Mutations in a minibinder for a bacterial DUF2493 domain-containing protein

The target is a DUF2493 domain-containing protein from Bacteria.

Target sequence: MTKVFIGGSRKIISLNPDIKARLDNIIEKGYAILIGDANGADKAVQKYLHENAYQNVQVFCMDQECRNNIGNWESTHITSPQSRKDFSYYSIKDAEMAKEAEYGFMLWEGKSNGTLNNMVNLLKANKKVLVYFLPQKAFFKLLTFSDLEKLLQECEKEAVQAFEEKLNLSQILKAEKQKQLQPGFHFV

Starting binder sequence: MKYSREMREIVARALRRFLRTRRSIYQVVRAMGYSKAERREIYRAFWDLAGERGLTFRQIEAMNPQ

Predicted structure:
């Protein structure tokens, strides 16, 4: 069963026709959807899946209660000894979804660190990412970290600066691109 | 929440095709040639009728895993 990690920015509260058309394709293929419980993109996608009576959904939550589980779907609860509920705390469940999924579909306004971190985690695991980039209302297909760099060129310089500070992005990009240049390491 | 005889027949046909193939119920219903709006109603009817029999999504999926 193909598993898709769907995520996105907390500032995305509604879905446009382009996003809905892609979700419809996923539904009609019967793919398992791995999704978080956050407000914004997670909640908007959950509402759409519920409206479509889609049952093949797994909601990932930190702690015993999900923040949002609109369709009352099966949930996976991740625990952590970390006491602060910050970026690193919620990143734990996102990393688990990236590990379990075959590919990702990300809704991105070009500023969310969590959404970018999802892309990085999927690419590190040699998994493709389909990004709907809201500023251009366009899809970007990421297969490599070079593809991610091209997408980042479309972001505001201030946002890219913030990504560097939050995620140490330059070092990640350098290290991962060196891996792709090694003999015997091939992408299909 | 009662479904017409026609809808019950559509759901029964979808279930029979699901049991004969290695496709998900969503792929089966799509292949039956209904519009997007019709498919939404068929999915809803399918899961409501399964629930009346005490069958969960996982139990239905296990009847013919993909």
């Amino acid at each position: 069963m193909t598993k898709v990690f769907i995520g996105g920015s907390r500032k995305i509260i509604s879905l446009n026709p382009d996003i809905k058309a892609r979700l419809d394709n996923i539904i009609e293929k019967g793919y398992a959807i791995l999704i978080g419980d956050a407000n914004g993109a997670d909640k908007a996608v959950q509402k759409y899946l519920h409206e479509n009576a889609y049952q093949n959904v797994q909601v990932f939550c930190m702690d015993q209660e999900c923040r949002n589980n609109i369709g009352n779907w099966e949930s996976t609860h991740i625990t952590s000894p970390q006491s602060r509920k910050d970026f690193s705390y919620y990143s734990i469940k996102d990393a688990e979804m990236a590990k379990e999924a075959e590919y990702g579909f990300m809704l991105w306004e070009g500023k969310s660190n969590g959404t970018l971190n999802n892309m990085v985690n999927l690419l590190k695991a040699n998994k493709k990412v389909l990004v709907y980039f809201l500023p251009q209302k366009a899809f970007f297909k990421l297969l490599t970290f070079s593809d991610l760099e091209k997408l980042l060129q479309e972001c505001e310089k201030e946002a890219v600066q913030a990504f560097e500070e939050k995620l140490n992005l330059s070092q990640i990009l350098k290290a991962e691109k060196q891996k792709q240049l090694q003999p015997g390491f091939h992408f299909v | 929440m009662k479904y017409s005889r026609e809808m019950r027949e559509i759901v029964a046909r979808a279930l029979r095709r699901f049991l004969r193939t290695r496709r998900s119920i969503y792929q089966v219903v799509r292949a039956m040639g209904y519009s997007k709006a019709e498919r939404r109603e068929i999915y809803r009817a399918f899961w409501d009728l399964a629930g009346e029999r005490g069958l969960t999504f996982r139990q239905i999926e296990a009847m013919n895993p993909q």

Every structure and every effect described here is computed by a prediction model, and none has been confirmed by experiment.

1. Problem: Evaluate how p.Arg30Ala + p.Arg39Glu, on helices 2 and 3 of the binder, affects this binder compared with the best design so far, here the starting design.

Solution: It probably underperforms the reference by a wide margin. In the reference, binder Arg30 lies against target Glu28, and binder Arg39 forms a salt bridge with the same residue. The variant's interface is no longer predicted with confidence, so its new contacts cannot be read. A likely reason is charge: Glu39 would repel Glu28 where Arg39 attracted it. The two mutations were made together, so their shares of the loss are unknown. The starting design is kept.

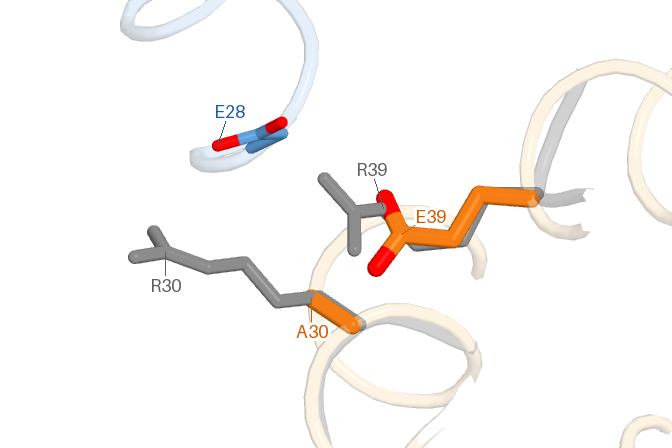
Close-up of p.Arg30Ala + p.Arg39Glu laid onto the earlier design's pose, with the old side chains gray, the new ones orange and target residue Glu28 blue. In every panel, a dashed line is a polar contact in that particular model; the discussion ignores those that don't recur across predictions.

2. Problem: Would you expect p.Tyr26Phe + p.Lys36Arg, on helices 2 and 3, to destabilise the binder–target complex?

Solution: Yes, the complex is likely destabilised, and strongly. Binder Tyr26 sits against target Gly30 and Tyr54 and hydrogen-bonds to the backbone of Gln55, while binder Lys36 pairs with target Asp24 in a salt bridge. With both residues changed, the model gives no reliable placement for either. Phe keeps the aromatic ring but lacks the hydroxyl group of Tyr, which may explain part of the loss. Arg keeps the positive charge of Lys, yet its effect cannot be separated here. The starting design stays in place.

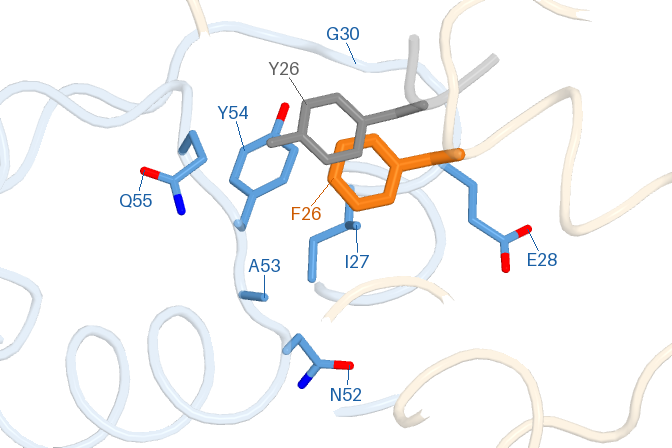
Close-up of p.Tyr26Phe, with target residues Ile27, Glu28, Gly30, Asn52, Ala53, Tyr54 and Gln55.

3. Problem: Is p.Ser24Asn + p.Phe57His, in a loop and on helix 4, harmful or helpful to the complex with the target?

Solution: Harmful, according to the prediction, though the loss is not among the largest. Ser24 of the binder only grazes target Lys29 and Gly30; Asn24 gains a hydrogen bond to the backbone of Gly30. Phe57 covers target Gln55 and Asn56, whereas His57 reaches only Gln55. Elsewhere, binder Arg40 gains a salt bridge with Asp24 and binder Gln27 loses its packing on Lys29. The smaller, more polar ring of His probably covers this patch less well, but the pair does not prove it. Neither mutation is carried forward.

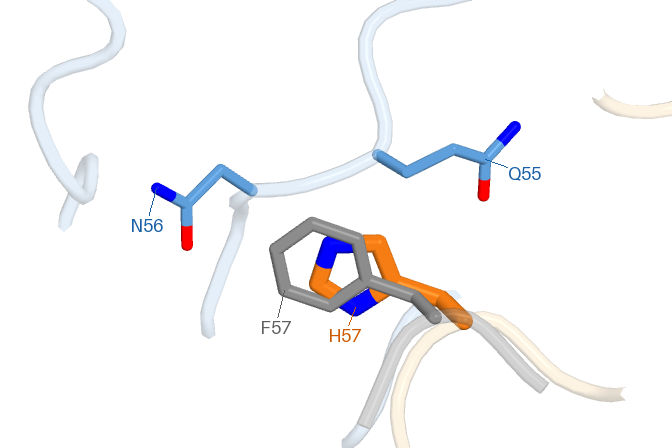
Close-up of p.Phe57His, with target residues Gln55 and Asn56.

4. Problem: Evaluate how p.Gln27Arg + p.Arg39Met, on helices 2 and 3, affects this binder compared with the best design so far.

Solution: It probably underperforms the reference, by a clear but not extreme margin. Binder Gln27 hydrogen-bonds to the backbone of target Lys29 and rests on that residue; Arg27 makes only slight contact with Glu28 and Lys29. Binder Arg39 gives up its salt bridge with Glu28, and Met39 finds no lasting contact. Met has no charge to offer Glu28, which probably contributes, although the change at position 27 may matter as much. The reference is unchanged.

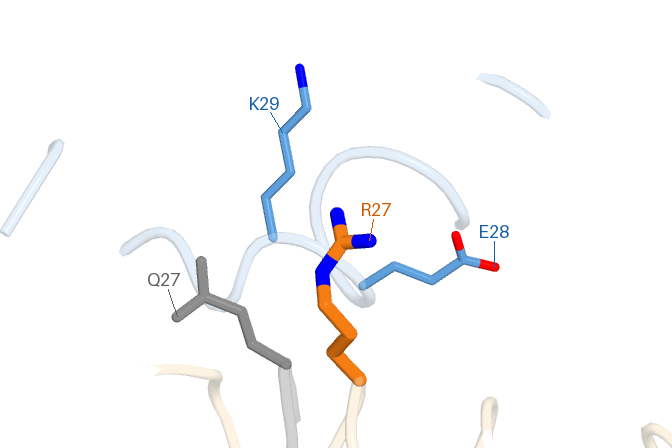
Close-up of p.Gln27Arg, with target residues Glu28 and Lys29.

5. Problem: Would you expect p.Tyr26Val + p.Arg39His, again on helices 2 and 3, to destabilise the binder–target complex?

Solution: Yes, the complex is likely destabilised, and the predicted drop is large. The reference has Tyr26 against target Gly30 and Tyr54, with a hydrogen bond to the backbone of Gln55, and Arg39 in its salt bridge with Glu28. The model cannot settle on a position for Val26 or His39. Val is small and has neither ring nor hydroxyl, so it probably cannot replace what Tyr26 does. How much His39 adds to the loss remains open. The starting design is still the one to beat.

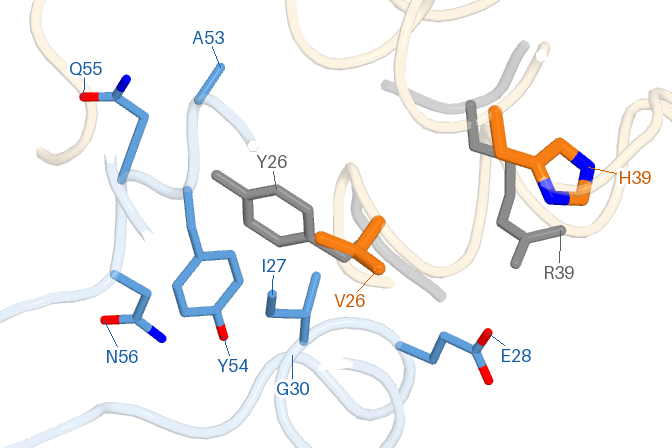
Close-up of p.Tyr26Val + p.Arg39His, with target residues Ile27, Glu28, Gly30, Ala53, Tyr54, Gln55 and Asn56.

6. Problem: Is p.Phe57Met + p.Arg58Tyr, on helix 4, harmful or helpful to the complex with the target?

Solution: Harmful, and severely so in the prediction. Binder Phe57 packs against target Gln55 and Asn56, and its neighbour Arg58 forms a salt bridge with target Glu74. Once both are replaced, this part of the interface is no longer modelled reliably. Tyr58 carries no positive charge to pair with Glu74, a plausible cause, but Phe57 is lost in the same step and the two cannot be told apart. The starting design remains the reference.

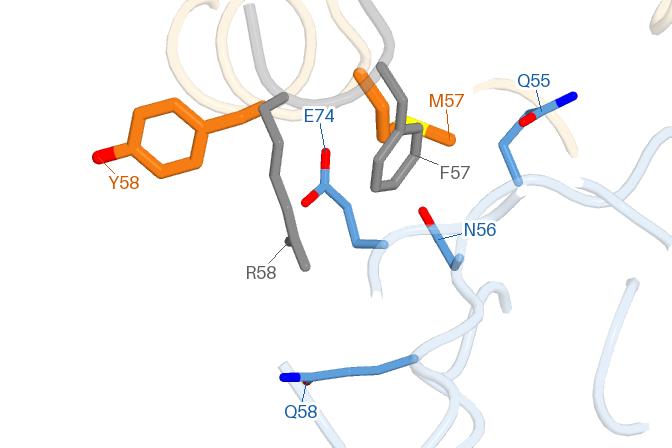
Close-up of p.Phe57Met + p.Arg58Tyr, with target residues Gln55, Asn56, Gln58 and Glu74.

7. Problem: Evaluate how p.Gln27Glu + p.Arg30Lys, both on helix 2, affects this binder compared with the best design so far.

Solution: It probably outperforms the reference, by a clear margin. Binder Glu27 still rests on target Lys29, and its backbone now hydrogen-bonds with the backbone of Glu28, in place of the side-chain bond Gln27 made to the backbone of Lys29. Binder Lys30 stays against Glu28, as Arg30 did, and adds a salt bridge with it. Opposite charges now face each other at both positions, which probably helps, though the credit cannot be divided. Both mutations are carried forward.

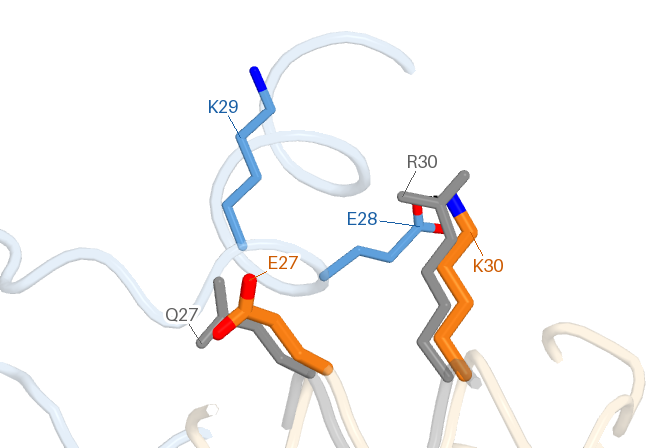
Close-up of p.Gln27Glu + p.Arg30Lys, with target residues Glu28 and Lys29.

8. Problem: Would you expect p.Lys30Tyr + p.Phe57Leu, on helices 2 and 4, to destabilise the binder–target complex?

Solution: Yes, the complex is likely destabilised, by a large amount. Tyr30 of the binder still lies against target Glu28 but has lost the salt bridge that Lys30 made. Leu57 keeps contact with target Gln55 and loses Asn56. The missing charge at position 30 is a reasonable explanation, but the smaller side chain at position 57 could be equally to blame. Lys30 and Phe57 are retained.

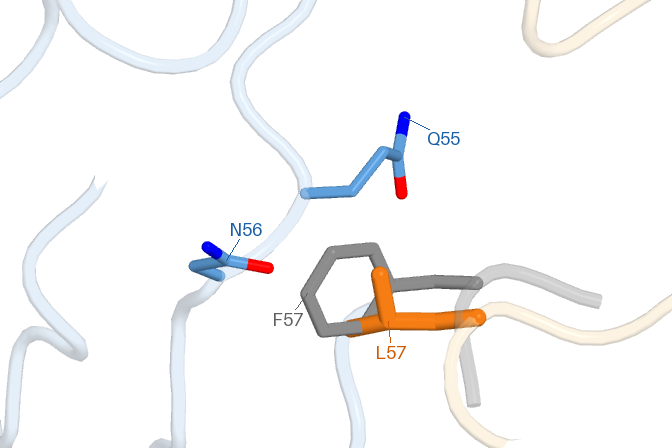
Close-up of p.Phe57Leu, with target residues Gln55 and Asn56.

9. Problem: Is p.Tyr43Met + p.Gly51Ala, both on helix 3, harmful or helpful to the complex with the target?

Solution: Helpful, by a clear predicted margin. The mutated residues themselves do little at the interface: Tyr43 and Met43 both merely brush the target near Asn52 and Ala53, and position 51 has no steady contact before or after. The differences lie elsewhere. Binder Ser24 gains a hydrogen bond to the backbone of Glu28, Tyr26 one to the backbone of Ala53, and Lys36 one to Tyr48, while Tyr26 loses its packing on Gly30 and Glu27 its packing on Lys29. The contacts do not show how the two mutations would bring this about. Both are carried forward.

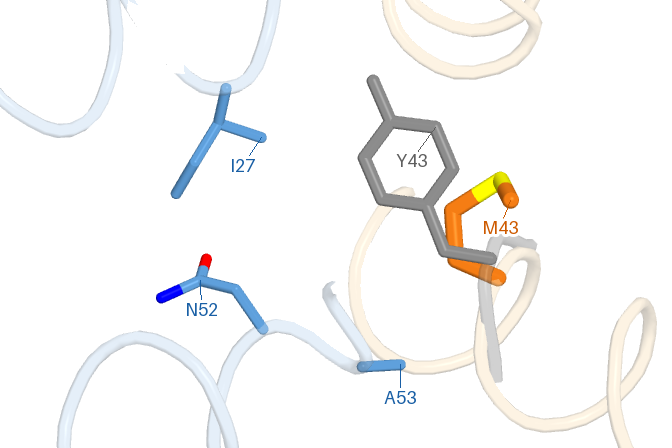
Close-up of p.Tyr43Met, with target residues Ile27, Asn52 and Ala53.

10. Problem: Evaluate how p.Phe57Leu + p.Glu61Asp, on helix 4, affects this binder compared with the best design so far.

Solution: It probably underperforms the reference by a wide margin. Leu57 touches the same target residues as Phe57, namely Gln55 and Asn56, and position 61 stays at the fringe, close to Met1 and, with Asp, also Asn56. The listed contacts therefore do not account for so large a loss. Leu does lack an aromatic ring, which may matter here, but the change at position 61 is not ruled out. Phe57 and Glu61 stay.

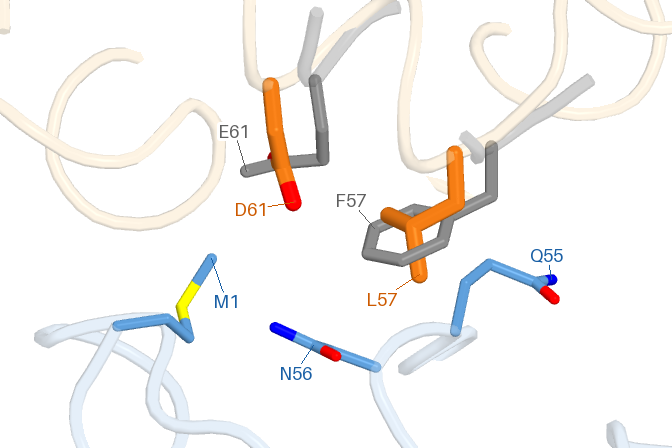
Close-up of p.Phe57Leu + p.Glu61Asp, with target residues Met1, Gln55 and Asn56.

11. Problem: Would you expect p.Glu27Pro + p.Lys36Ala, on helices 2 and 3, to destabilise the binder–target complex?

Solution: Yes, the complex is likely destabilised, to a moderate degree. Pro27 rests on target Lys29 but loses the backbone-to-backbone hydrogen bond with Glu28. Ala36 makes no steady contact, so the salt bridge with target Asp24 and the hydrogen bond to Tyr48 both disappear. Ser24 also loses its bond to the backbone of Glu28. New contacts from Tyr26 to Gly30 and from Arg40 to Tyr48 do not appear to compensate. Ala has no charge to pair with Asp24, a probable but unisolated factor. The reference stands.

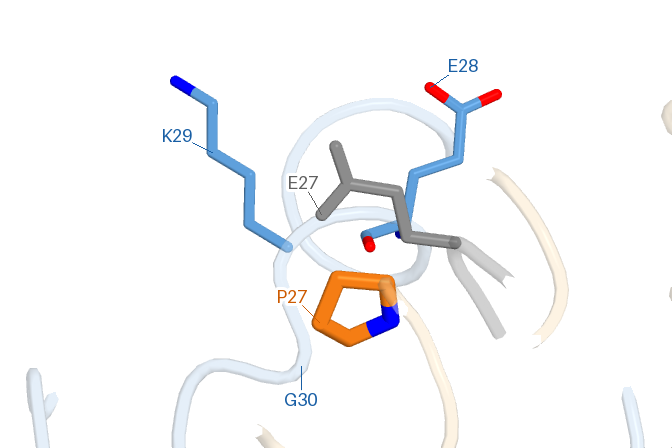
Close-up of p.Glu27Pro, with target residues Glu28, Lys29 and Gly30.

12. Problem: Is p.Ser24Ile + p.Trp47Ser, in a loop and on helix 3, harmful or helpful to the complex with the target?

Solution: Harmful, with a large predicted loss. In the reference, binder Ser24 hydrogen-bonds to the backbone of target Glu28. Binder Trp47 hydrogen-bonds to the backbone of Ala53 and packs against Ala53 and Gln55. The variant has no dependable predicted interface to compare. Ser is far smaller than Trp and probably leaves much of that surface uncovered, though Ile24 also removes a polar group. Neither mutation is kept.

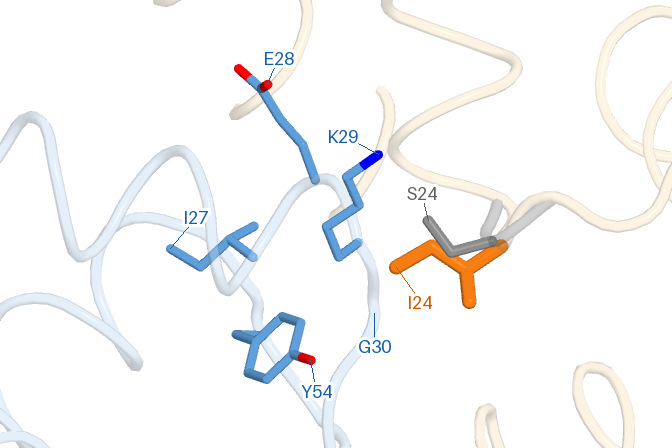
Close-up of p.Ser24Ile laid onto the earlier design's pose, with target residues Ile27, Glu28, Lys29, Gly30 and Tyr54.

13. Problem: Evaluate how p.Lys30Met + p.Arg58Phe, on helices 2 and 4, affects this binder compared with the best design so far.

Solution: It probably underperforms the reference, and by a lot. Met30 still lies against target Glu28 and Phe58 against target Glu74, but both salt bridges are gone. Ser24 also loses its hydrogen bond to the backbone of Glu28, and Tyr26 and Trp47 let go of Ile27 and Ala53 respectively. Tyr26 touches Gly30 again and Glu27 touches Lys29, without evident benefit. Replacing two positive charges that face acidic residues is the likely cause, with the share of each unknown. Lys30 and Arg58 are retained.

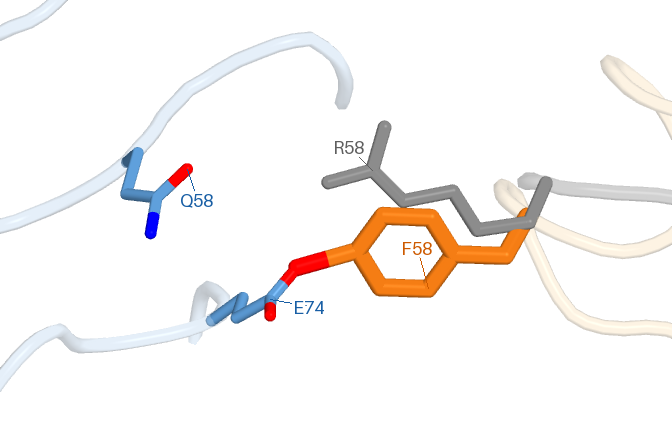
Close-up of p.Arg58Phe, with target residues Gln58 and Glu74.

14. Problem: Would you expect p.Ser24Trp + p.Arg40His, in a loop and on helix 3, to destabilise the binder–target complex?

Solution: Yes, the complex is likely destabilised, again strongly. Binder Ser24 bonds to the backbone of target Glu28, and binder Arg40 both hydrogen-bonds to and packs on target Asn52. The model loses confidence in both positions once they change. Trp is much bulkier than Ser and may not fit where Ser24 sits, but the loss of Arg40 could also be responsible. The reference does not change.

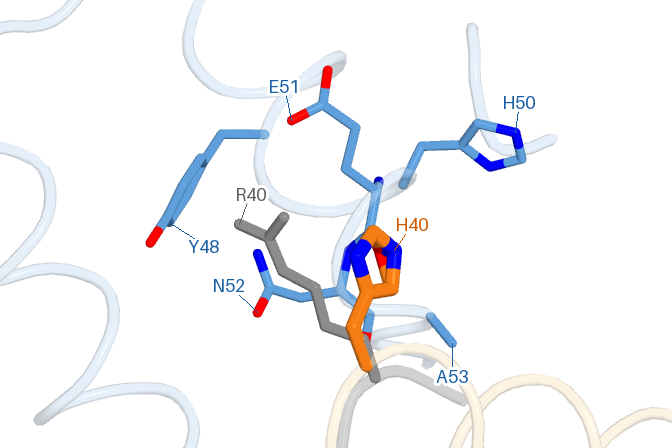
Close-up of p.Arg40His, with target residues Tyr48, His50, Glu51, Asn52 and Ala53.

15. Problem: Is p.Ile60Val + p.Asn64Gln, on helix 4 and in the loop after it, harmful or helpful to the complex with the target?

Solution: Helpful, by a clear predicted margin. Neither position has a steady contact with the target, before or after, and no other contact change accompanies them. The contacts therefore leave the gain unexplained. Both mutations are carried forward.

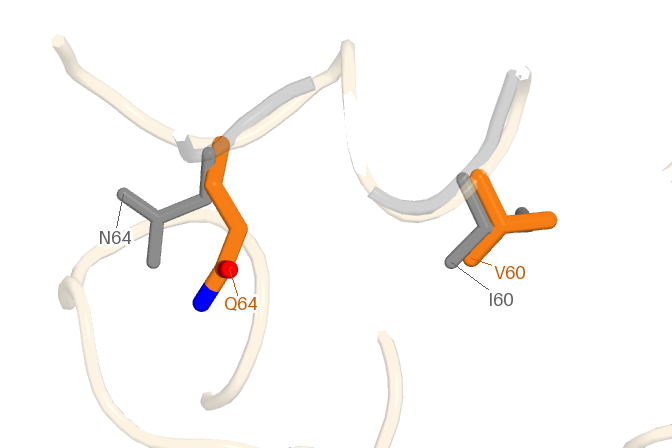
Close-up of p.Ile60Val + p.Asn64Gln, with no target residue close enough to be drawn.

16. Problem: Evaluate how p.Arg44Gln + p.Arg58Lys, on helices 3 and 4, affects this binder compared with the best design so far.

Solution: It probably matches the reference. Gln44 loses the hydrogen bonds that binder Arg44 makes to the backbone of target His50 and Glu51, and only skims Ala53. Lys58 preserves the salt bridge with target Glu74, as expected of another positively charged side chain. Binder Arg39 also regains a salt bridge with Glu28, which may offset some of the loss. With no predicted gain, neither mutation is adopted.

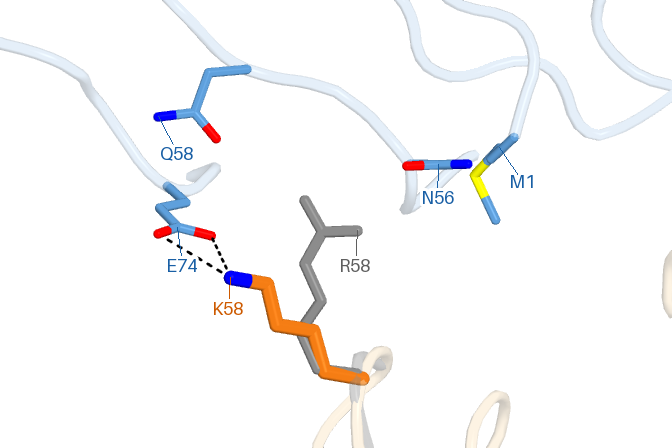
Close-up of p.Arg58Lys, with target residues Met1, Asn56, Gln58 and Glu74.

The best design overall is the one reached with p.Ile60Val + p.Asn64Gln, which also carries p.Gln27Glu, p.Arg30Lys, p.Tyr43Met and p.Gly51Ala. It is predicted to be far better than the starting design.

Final binder sequence: MKYSREMREIVARALRRFLRTRRSIYEVVKAMGYSKAERREIMRAFWDLAAERGLTFRQVEAMQPQ

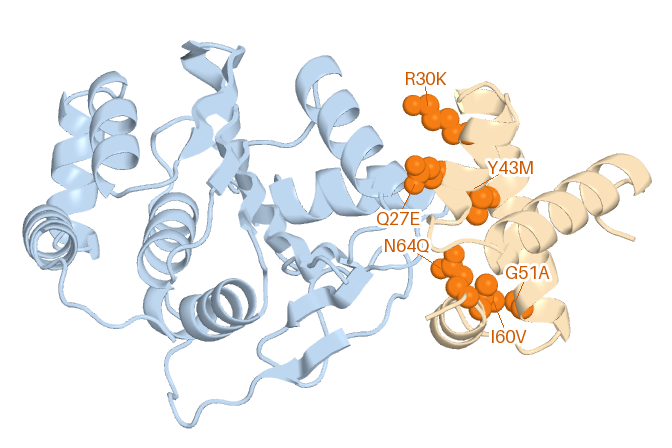
The whole final complex, with the target pale blue, the binder pale orange and the side chains that differ from the start shown as orange spheres.

What does this target want from a binder? The predictions favor positive charge opposite its acidic residues: Lys30 facing Glu28, Lys36 facing Asp24, and Arg or Lys at position 58 facing Glu74. Uncharged replacements at these positions all came in variants predicted to be worse. Arg39 is less certain: its replacements accompanied losses, yet the final design does without a listed contact there.

Around target residues Ala53 to Asn56, the predictions favor large aromatic side chains: Tyr26 with its hydroxyl, Trp47 and Phe57. Next to Glu28, a small polar Ser24 is favored over Asn, Ile or Trp. Glu27 suits the neighbourhood of Lys29 better than Arg or Pro, and Arg40 is worth keeping beside Asn52. Arg44 seems more replaceable.

Avoid removing the charges at positions 30, 36 and 58, or trimming the aromatic residues. Every variant changed two positions at once, so each of these lessons is an inference. Two of the predicted gains came from positions with little or no target contact, so residues outside the interface also deserve testing.